Researcher: An aspartate sits on a helix of this Serratia toxin, its charge exposed near a run of greasy side chains. The binder is a nanobody, numbered sequentially along its chain rather than by an antibody scheme.

The target: MPIYKLSVLADEDIYHIVRYTLQHFGLTQAKRYHEELIKVFELLAQNAGLGAECHWVCQDMRRFQYKKHGIYIIKQGDEVLISRVLHQSMDIEALDFPT

The starting nanobody: EVQLVESGGGVVQPGRSLRLSCAASGFFFIFYAMHWVRQAPGKGLEWIGNILADGSTKYNPSLKSLVTISRDDSTNTLYLQMNSLRAEDTAIYYCARPYAGSTSPNEFAYWGKGTLVTVSS

Folding the sequences together gives this model.
Amino acid sequence: MPIYKLSVLADEDIYHIVRYTLQHFGLTQAKRYHEELIKVFELLAQNAGLGAECHWVCQDMRRFQYKKHGIYIIKQGDEVLISRVLHQSMDIEALDFPT
Amino acid sequence: EVQLVESGGGVVQPGRSLRLSCAASGFFFIFYAMHWVRQAPGKGLEWIGNILADGSTKYNPSLKSLVTISRDDSTNTLYLQMNSLRAEDTAIYYCARPYAGSTSPNEFAYWGKGTLVTVSS
Repeated sequence: MPIYKLSVLADEDIYHIVRYTLQHFGLTQAKRYHEELIKVFELLAQNAGLGAECHWVCQDMRRFQYKKHGIYIIKQGDEVLISRVLHQSMDIEALDFPT
Repeated sequence: EVQLVESGGGVVQPGRSLRLSCAASGFFFIFYAMHWVRQAPGKGLEWIGNILADGSTKYNPSLKSLVTISRDDSTNTLYLQMNSLRAEDTAIYYCARPYAGSTSPNEFAYWGKGTLVTVSS
């Protein structure tokens, strides 16, 4: 069973990523990328030590790169919170990272 | 922004049928499992059932002969058909969406405000 949760902002991030993919590449690609992201979340839930430490954002925050998106996670007890899913070109200093 | 809006509740007589609707927006409805849950006065939440993205359904065993869940992906609408209503079916009925990829009845990320069904003579 996957043991991850998505923040409200991460859920919105995924919506915008999928909407962009749908608009530019069509439904098949949007569904595929959505499924790929879910598999990555499941992997991160099982292996919360993956990715790089991201202490400048928040203590215990980690960042895992998948294609052009950084996935920001924090381990909370026995589960992983997906805090944000952001395009690699975004300026993250102005953004909220839910914990 | 994810929004779930239930409708179709009201006062009905015992033995009648009622169909509830849940209008969904702010996410790609076709990718998500959707759930119905109810809360009777003074009681905890009771899971009614779900419908997966592929249309397959699962129901609470105590309710499965009385309810049918369906979805219309063209209108982003979730439905709950209830038959042979009883006084104990009086409750606030909620639709709920899980986290992306989840089908678990215990992992709901978003809830509607609910619609009240009162079964009364």

How do they meet?

Modeller: That aspartate, target Asp11, pairs with Arg97 in the binder's CDR3 loop, which also reaches the target's N-terminal strand. CDR1 lies against the helices. All structures and binding outcomes here are computer predictions, not measurements. Each step alters the template, meaning the best design so far.

Researcher: What about glutamate 107 to tyrosine, in CDR3? The glutamate has no lasting contact with the target.

Modeller: That is predicted to stabilize the complex, and the variant becomes the template. Tyr107 rests against target Ile3 and Lys5, probably covering nonpolar strand surface that suits a ring better than a carboxylate.

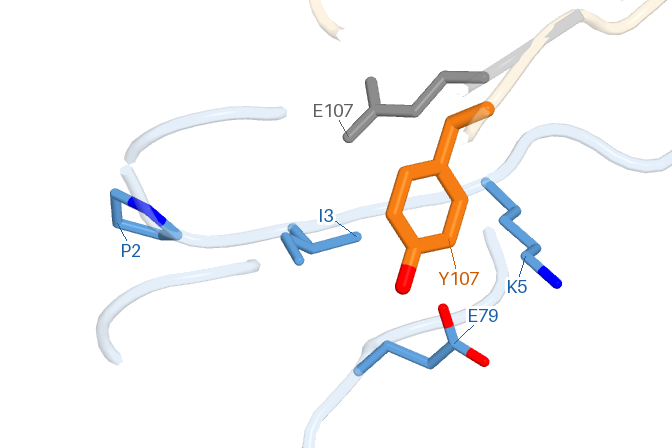
Glutamate 107 to tyrosine, with the old side chain gray, the new one orange, and target residues including Ile3 and Lys5 blue. Each close-up shows one of several predicted models, with close polar atoms joined by dashes; some don't hold up in repeat predictions, and the text doesn't count them.

Researcher: And tyrosine 107 to aspartate, replacing that ring on Ile3 and Lys5?

Modeller: By the model, it is less likely to bind, so the tyrosine stays. Asp107 forms a salt bridge with target Lys5 but leaves Ile3. An exposed charge pair, competing with water, may be worth less than the packing it replaces.

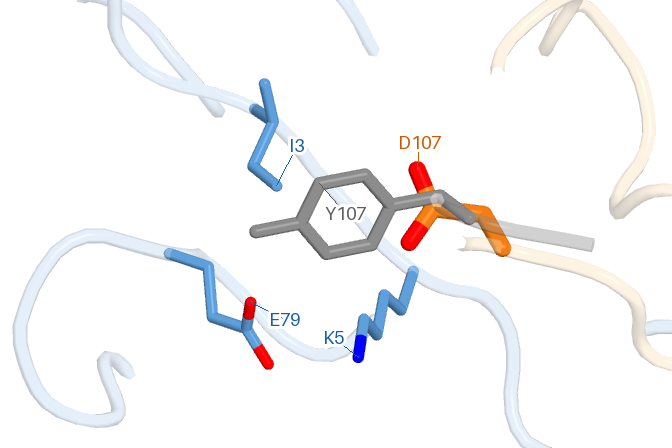
Tyrosine 107 to aspartate, beside target Ile3, Lys5 and Glu79.

Researcher: Take phenylalanine 31 to glutamate with tyrosine 99 to valine. In CDR1, Phe31 nestles among target Val18, Leu27, Ala30, Lys31 and His34; in CDR3, Tyr99 lies on target Lys5 and Leu6.

Modeller: The pair is predicted to destabilize the complex greatly, and the binder has no reliable placement. A charge in a largely nonpolar pocket is a plausible cause, though the valine may contribute.

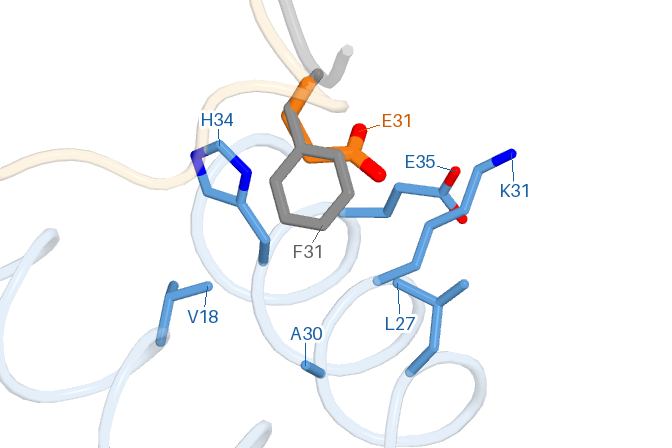
Phenylalanine 31 to glutamate, among target Val18, Leu27, Lys31 and His34.

Researcher: What of phenylalanine 28 to proline with phenylalanine 29 to isoleucine, both in CDR1? Phe28 covers target Tyr15, Val18, Arg19 and Leu22, while Phe29 makes no regular contact.

Modeller: Binding becomes far less likely in the model, and the new contacts are uncertain. Proline offers little surface to the helix and might bend the loop, but its effect cannot be separated from the isoleucine's.

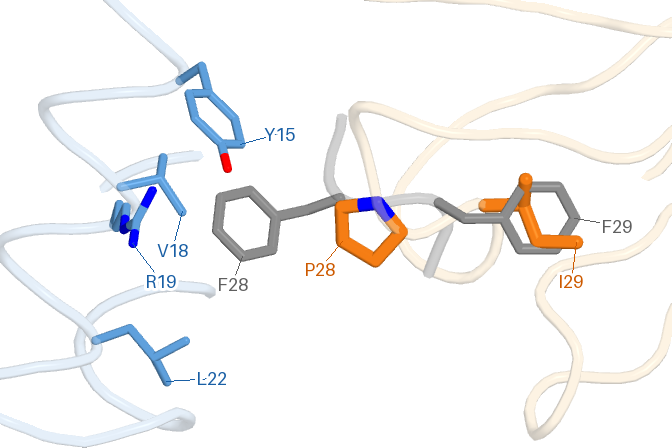
Phenylalanine 28 to proline and phenylalanine 29 to isoleucine, overlaid on the template's pose by target Tyr15, Val18, Arg19 and Leu22.

Researcher: How does tyrosine 99 to proline fare alone, given the ring's place on target Lys5 and Leu6?

Modeller: It is predicted to destabilize the complex. Pro99 keeps no consistent hold on the target, presumably because it cannot reach as far as the tyrosine.

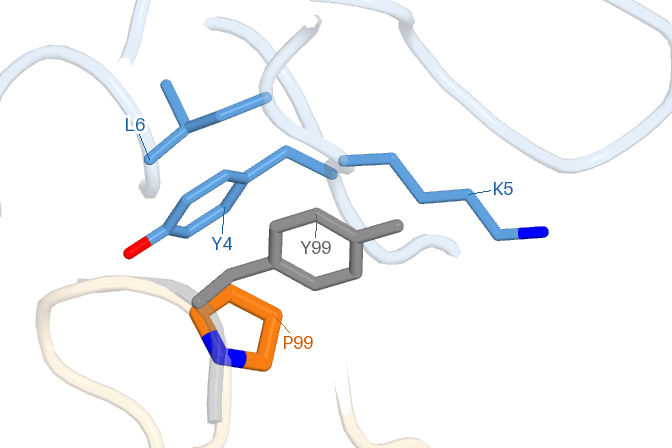
Tyrosine 99 to proline, with target Tyr4, Lys5 and Leu6.

Researcher: In the template, the neighbouring Ala100 hydrogen-bonds through its backbone to target Tyr4 and touches target Ile38. What does alanine 100 to arginine do?

Modeller: The model makes that variant much less likely to bind and settles on no clear arrangement. A backbone bond holds the chains close, which may leave too little room for a long, charged side chain.

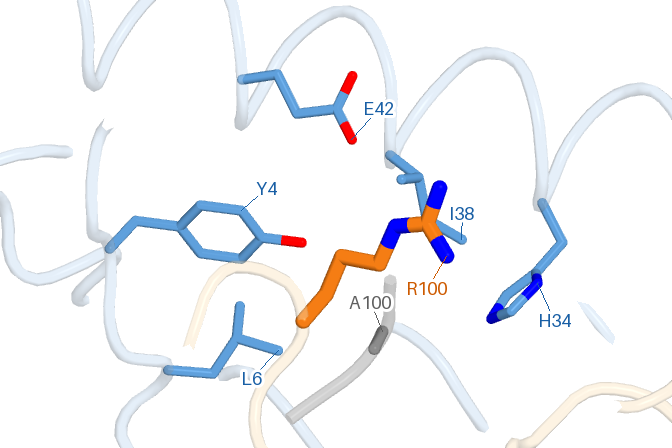
Alanine 100 to arginine, overlaid on the template's pose near target Tyr4, Leu6, Ile38 and Glu42.

Researcher: Back in the pocket lined by target Val18, Leu27 and His34, what about phenylalanine 31 to aspartate by itself?

Modeller: A large destabilization is predicted, with no trustworthy bound geometry. This step isolates binder position 31. Aspartate probably costs twice, by removing the ring's packing and by bringing a charge where shedding water is expensive.

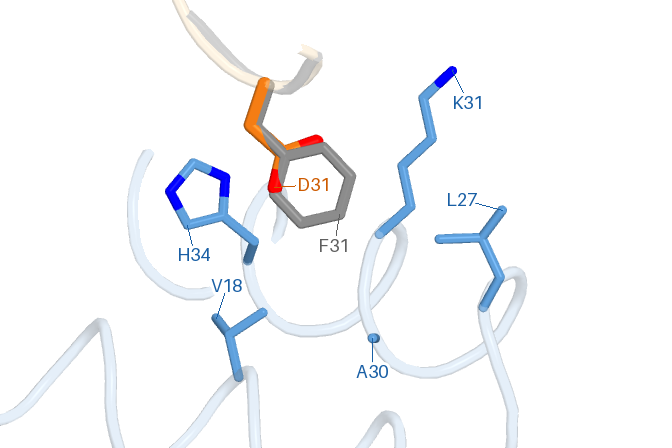
Phenylalanine 31 to aspartate, overlaid on the template's pose among target Val18, Leu27, Ala30, Lys31 and His34.

Researcher: Suppose that pocket gets phenylalanine 31 to methionine, while the ring on target Ile3 and Lys5 changes by tyrosine 107 to isoleucine.

Modeller: Together they leave the nanobody far less likely to bind, by the model, and its position is unresolved. Both replacements are hydrophobic, so greasiness alone seems insufficient. A flat ring may matter at either site or both.

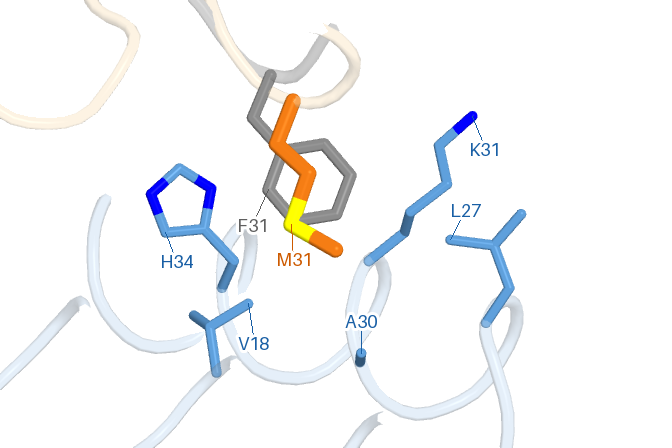
Phenylalanine 31 to methionine, with target Val18, Leu27 and His34.

Researcher: What about phenylalanine 27 to lysine with tyrosine 32 to serine? In CDR1, Phe27 only grazes target Tyr15, and Tyr32 brushes target Asp11 and His34.

Modeller: They are predicted to destabilize the complex severely, leaving no dependable binding mode. Such light contacts don't explain it. Perhaps one or both rings support the loop's shape.

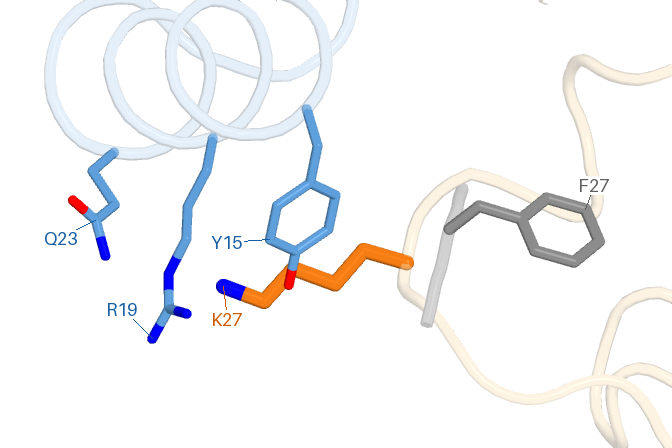
Phenylalanine 27 to lysine, overlaid on the template's pose near target Tyr15, Arg19 and Gln23.

Researcher: And tyrosine 99 to serine, again facing target Lys5 and Leu6?

Modeller: That variant is less likely to bind, by the model, and its contacts cannot be assigned. Serine retains a hydroxyl, which suggests that the tyrosine's value lies in its ring and reach.

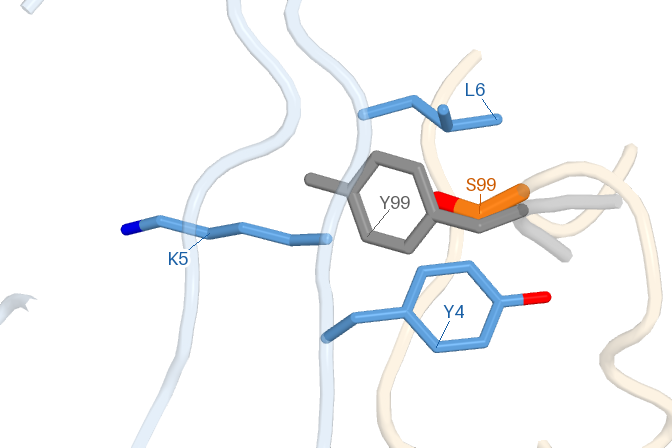
Tyrosine 99 to serine, beside target Tyr4, Lys5 and Leu6.

Researcher: Consider phenylalanine 28 to isoleucine with tyrosine 99 to tryptophan. The first ring lies along the target helix from Tyr15 to Leu22, the second on the strand at Lys5 and Leu6.

Modeller: The prediction is a strongly destabilized complex with no well-defined pose. Branched isoleucine may cover the helix poorly, or tryptophan may be too bulky for the strand; this step cannot tell which.

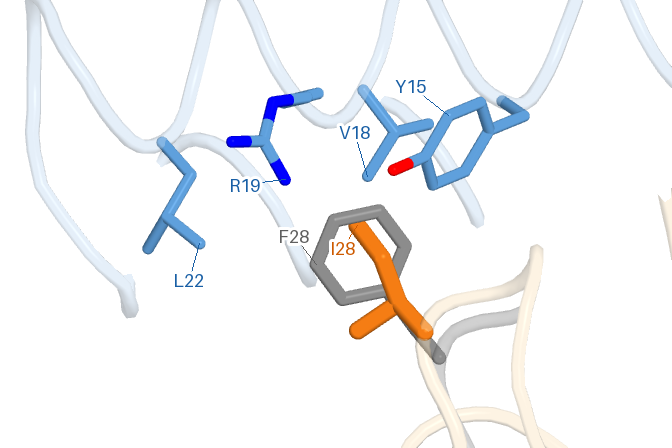
Phenylalanine 28 to isoleucine, with target Tyr15, Val18, Arg19 and Leu22.

Researcher: What happens with tyrosine 99 to histidine and alanine 100 to proline? Between them, the old residues touch target Tyr4, Lys5, Leu6 and Ile38.

Modeller: Binding is less likely in the model. Pro100 keeps the backbone bond to target Tyr4 and lies against Leu6 and Ile38, while His99 holds only target Lys5. Elsewhere, binder Tyr110 loses its hydrogen bond to target Asp11. The smaller ring or a shifted loop could be responsible.

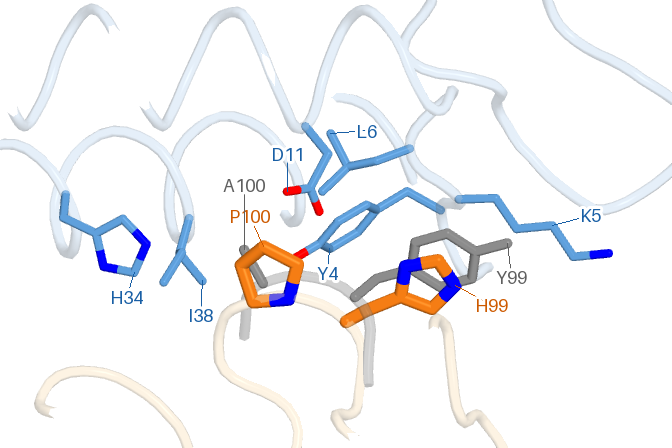
Tyrosine 99 to histidine and alanine 100 to proline, with target Tyr4, Lys5, Leu6, Asp11 and Ile38.

Researcher: In the template, Tyr110 of CDR3 both leans on target Asp11 and hydrogen-bonds to it. What about tyrosine 110 to proline?

Modeller: That substitution is predicted to destabilize the complex greatly, and no convincing placement remains. Proline removes both ring and hydroxyl, and may also distort the base of the loop, so the hydrogen bond need not be the cause.

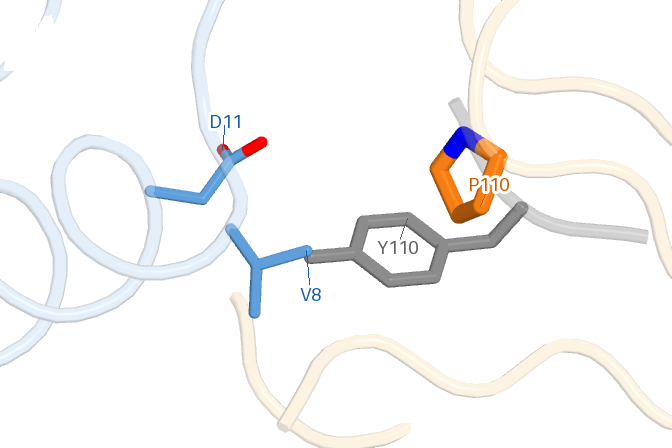
Tyrosine 110 to proline, near target Val8 and Asp11.

Researcher: And alanine 100 to tyrosine with glycine 101 to tyrosine? The alanine bonds to target Tyr4 and touches Ile38; the glycine just skims both.

Modeller: By the model, this variant is much less likely to bind, with its interface undetermined. As with arginine at 100, crowding is plausible, though losing the glycine's flexibility could also matter.

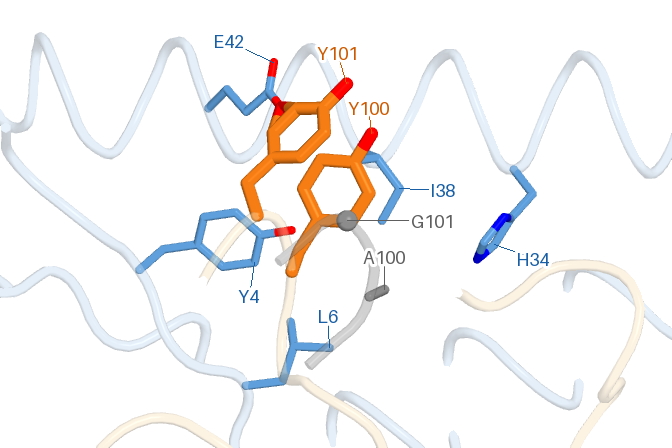
Alanine 100 to tyrosine and glycine 101 to tyrosine, near target Tyr4, Leu6, His34 and Ile38.

Researcher: Further along CDR3, Ser102 has no persistent target contact. What does serine 102 to methionine do?

Modeller: It is predicted to stabilize the complex greatly and joins Tyr107 in the template. Met102 settles against target Ile3 and Tyr4, probably because its long, flexible, nonpolar side chain reaches surface that serine cannot. That apparently outweighs two losses: binder Ala100 leaves target Ile38, and binder Tyr110 gives up its hydrogen bond to Asp11.

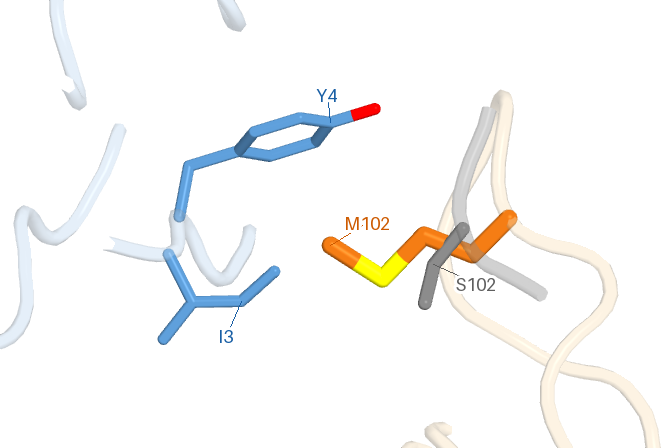
Serine 102 to methionine, with target Ile3 and Tyr4.

Researcher: What about serine 56 to threonine in CDR2 with phenylalanine 108 to leucine in CDR3? Neither old residue regularly meets the target.

Modeller: The model finds this variant more likely to bind, so both substitutions enter the template. The new residues make no regular target contact either, which leaves the gain unexplained and assignable to neither alone.

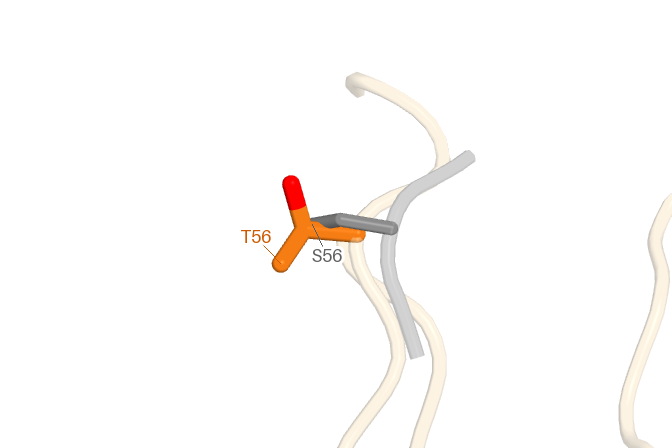
Serine 56 to threonine, with no target residue close enough to draw.

Researcher: And arginine 97 to asparagine, at the salt bridge with target Asp11?

Modeller: A large destabilization is predicted, so Arg97 stays. The variant cannot be placed with confidence. Asparagine is shorter and neutral, and the likely cost is the lost charge pair.

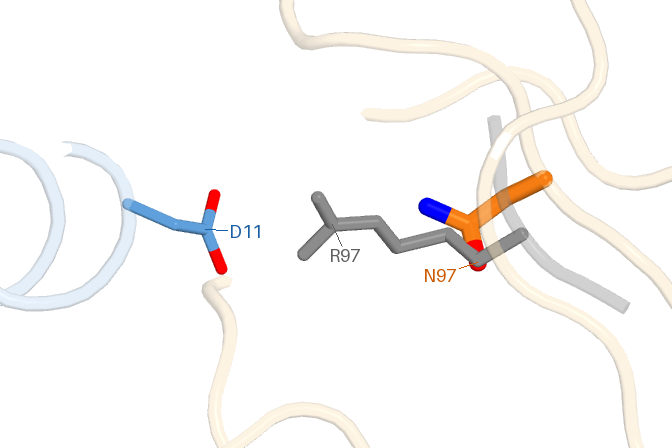
Arginine 97 to asparagine, with target Asp11.

Researcher: Which design ranks highest overall?

Modeller: The one carrying Thr56, Met102, Tyr107 and Leu108. By the model, it is far more likely to bind than the start, and its interface is confidently predicted. There, Tyr107 rests on target Ile3 alone.

Its sequence: EVQLVESGGGVVQPGRSLRLSCAASGFFFIFYAMHWVRQAPGKGLEWIGNILADGTTKYNPSLKSLVTISRDDSTNTLYLQMNSLRAEDTAIYYCARPYAGMTSPNYLAYWGKGTLVTVSS

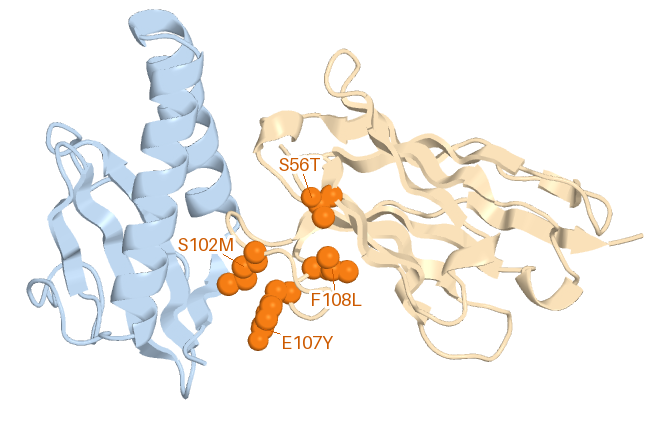
The whole final complex, with the target pale blue, the binder pale orange, and side chains that differ from the start as orange spheres.

Researcher: So what does this target want from a binder?

Modeller: On the helices, the predictions favor phenylalanines at binder positions 28 and 31, with Arg97 pairing with target Asp11 and Tyr110 lying against it. Along the target strand from Ile3 to Leu6, they favor tyrosines at binder positions 99 and 107, a small residue at 100 whose backbone bonds to target Tyr4, and a long nonpolar side chain such as methionine at 102.

They disfavor acidic residues at binder positions 31 and 107, bulk at 100, serine or proline at 99, proline at 110, and asparagine in place of Arg97. The case for keeping Phe28, Phe27 and Tyr32 is less certain, since each changes only alongside another substitution.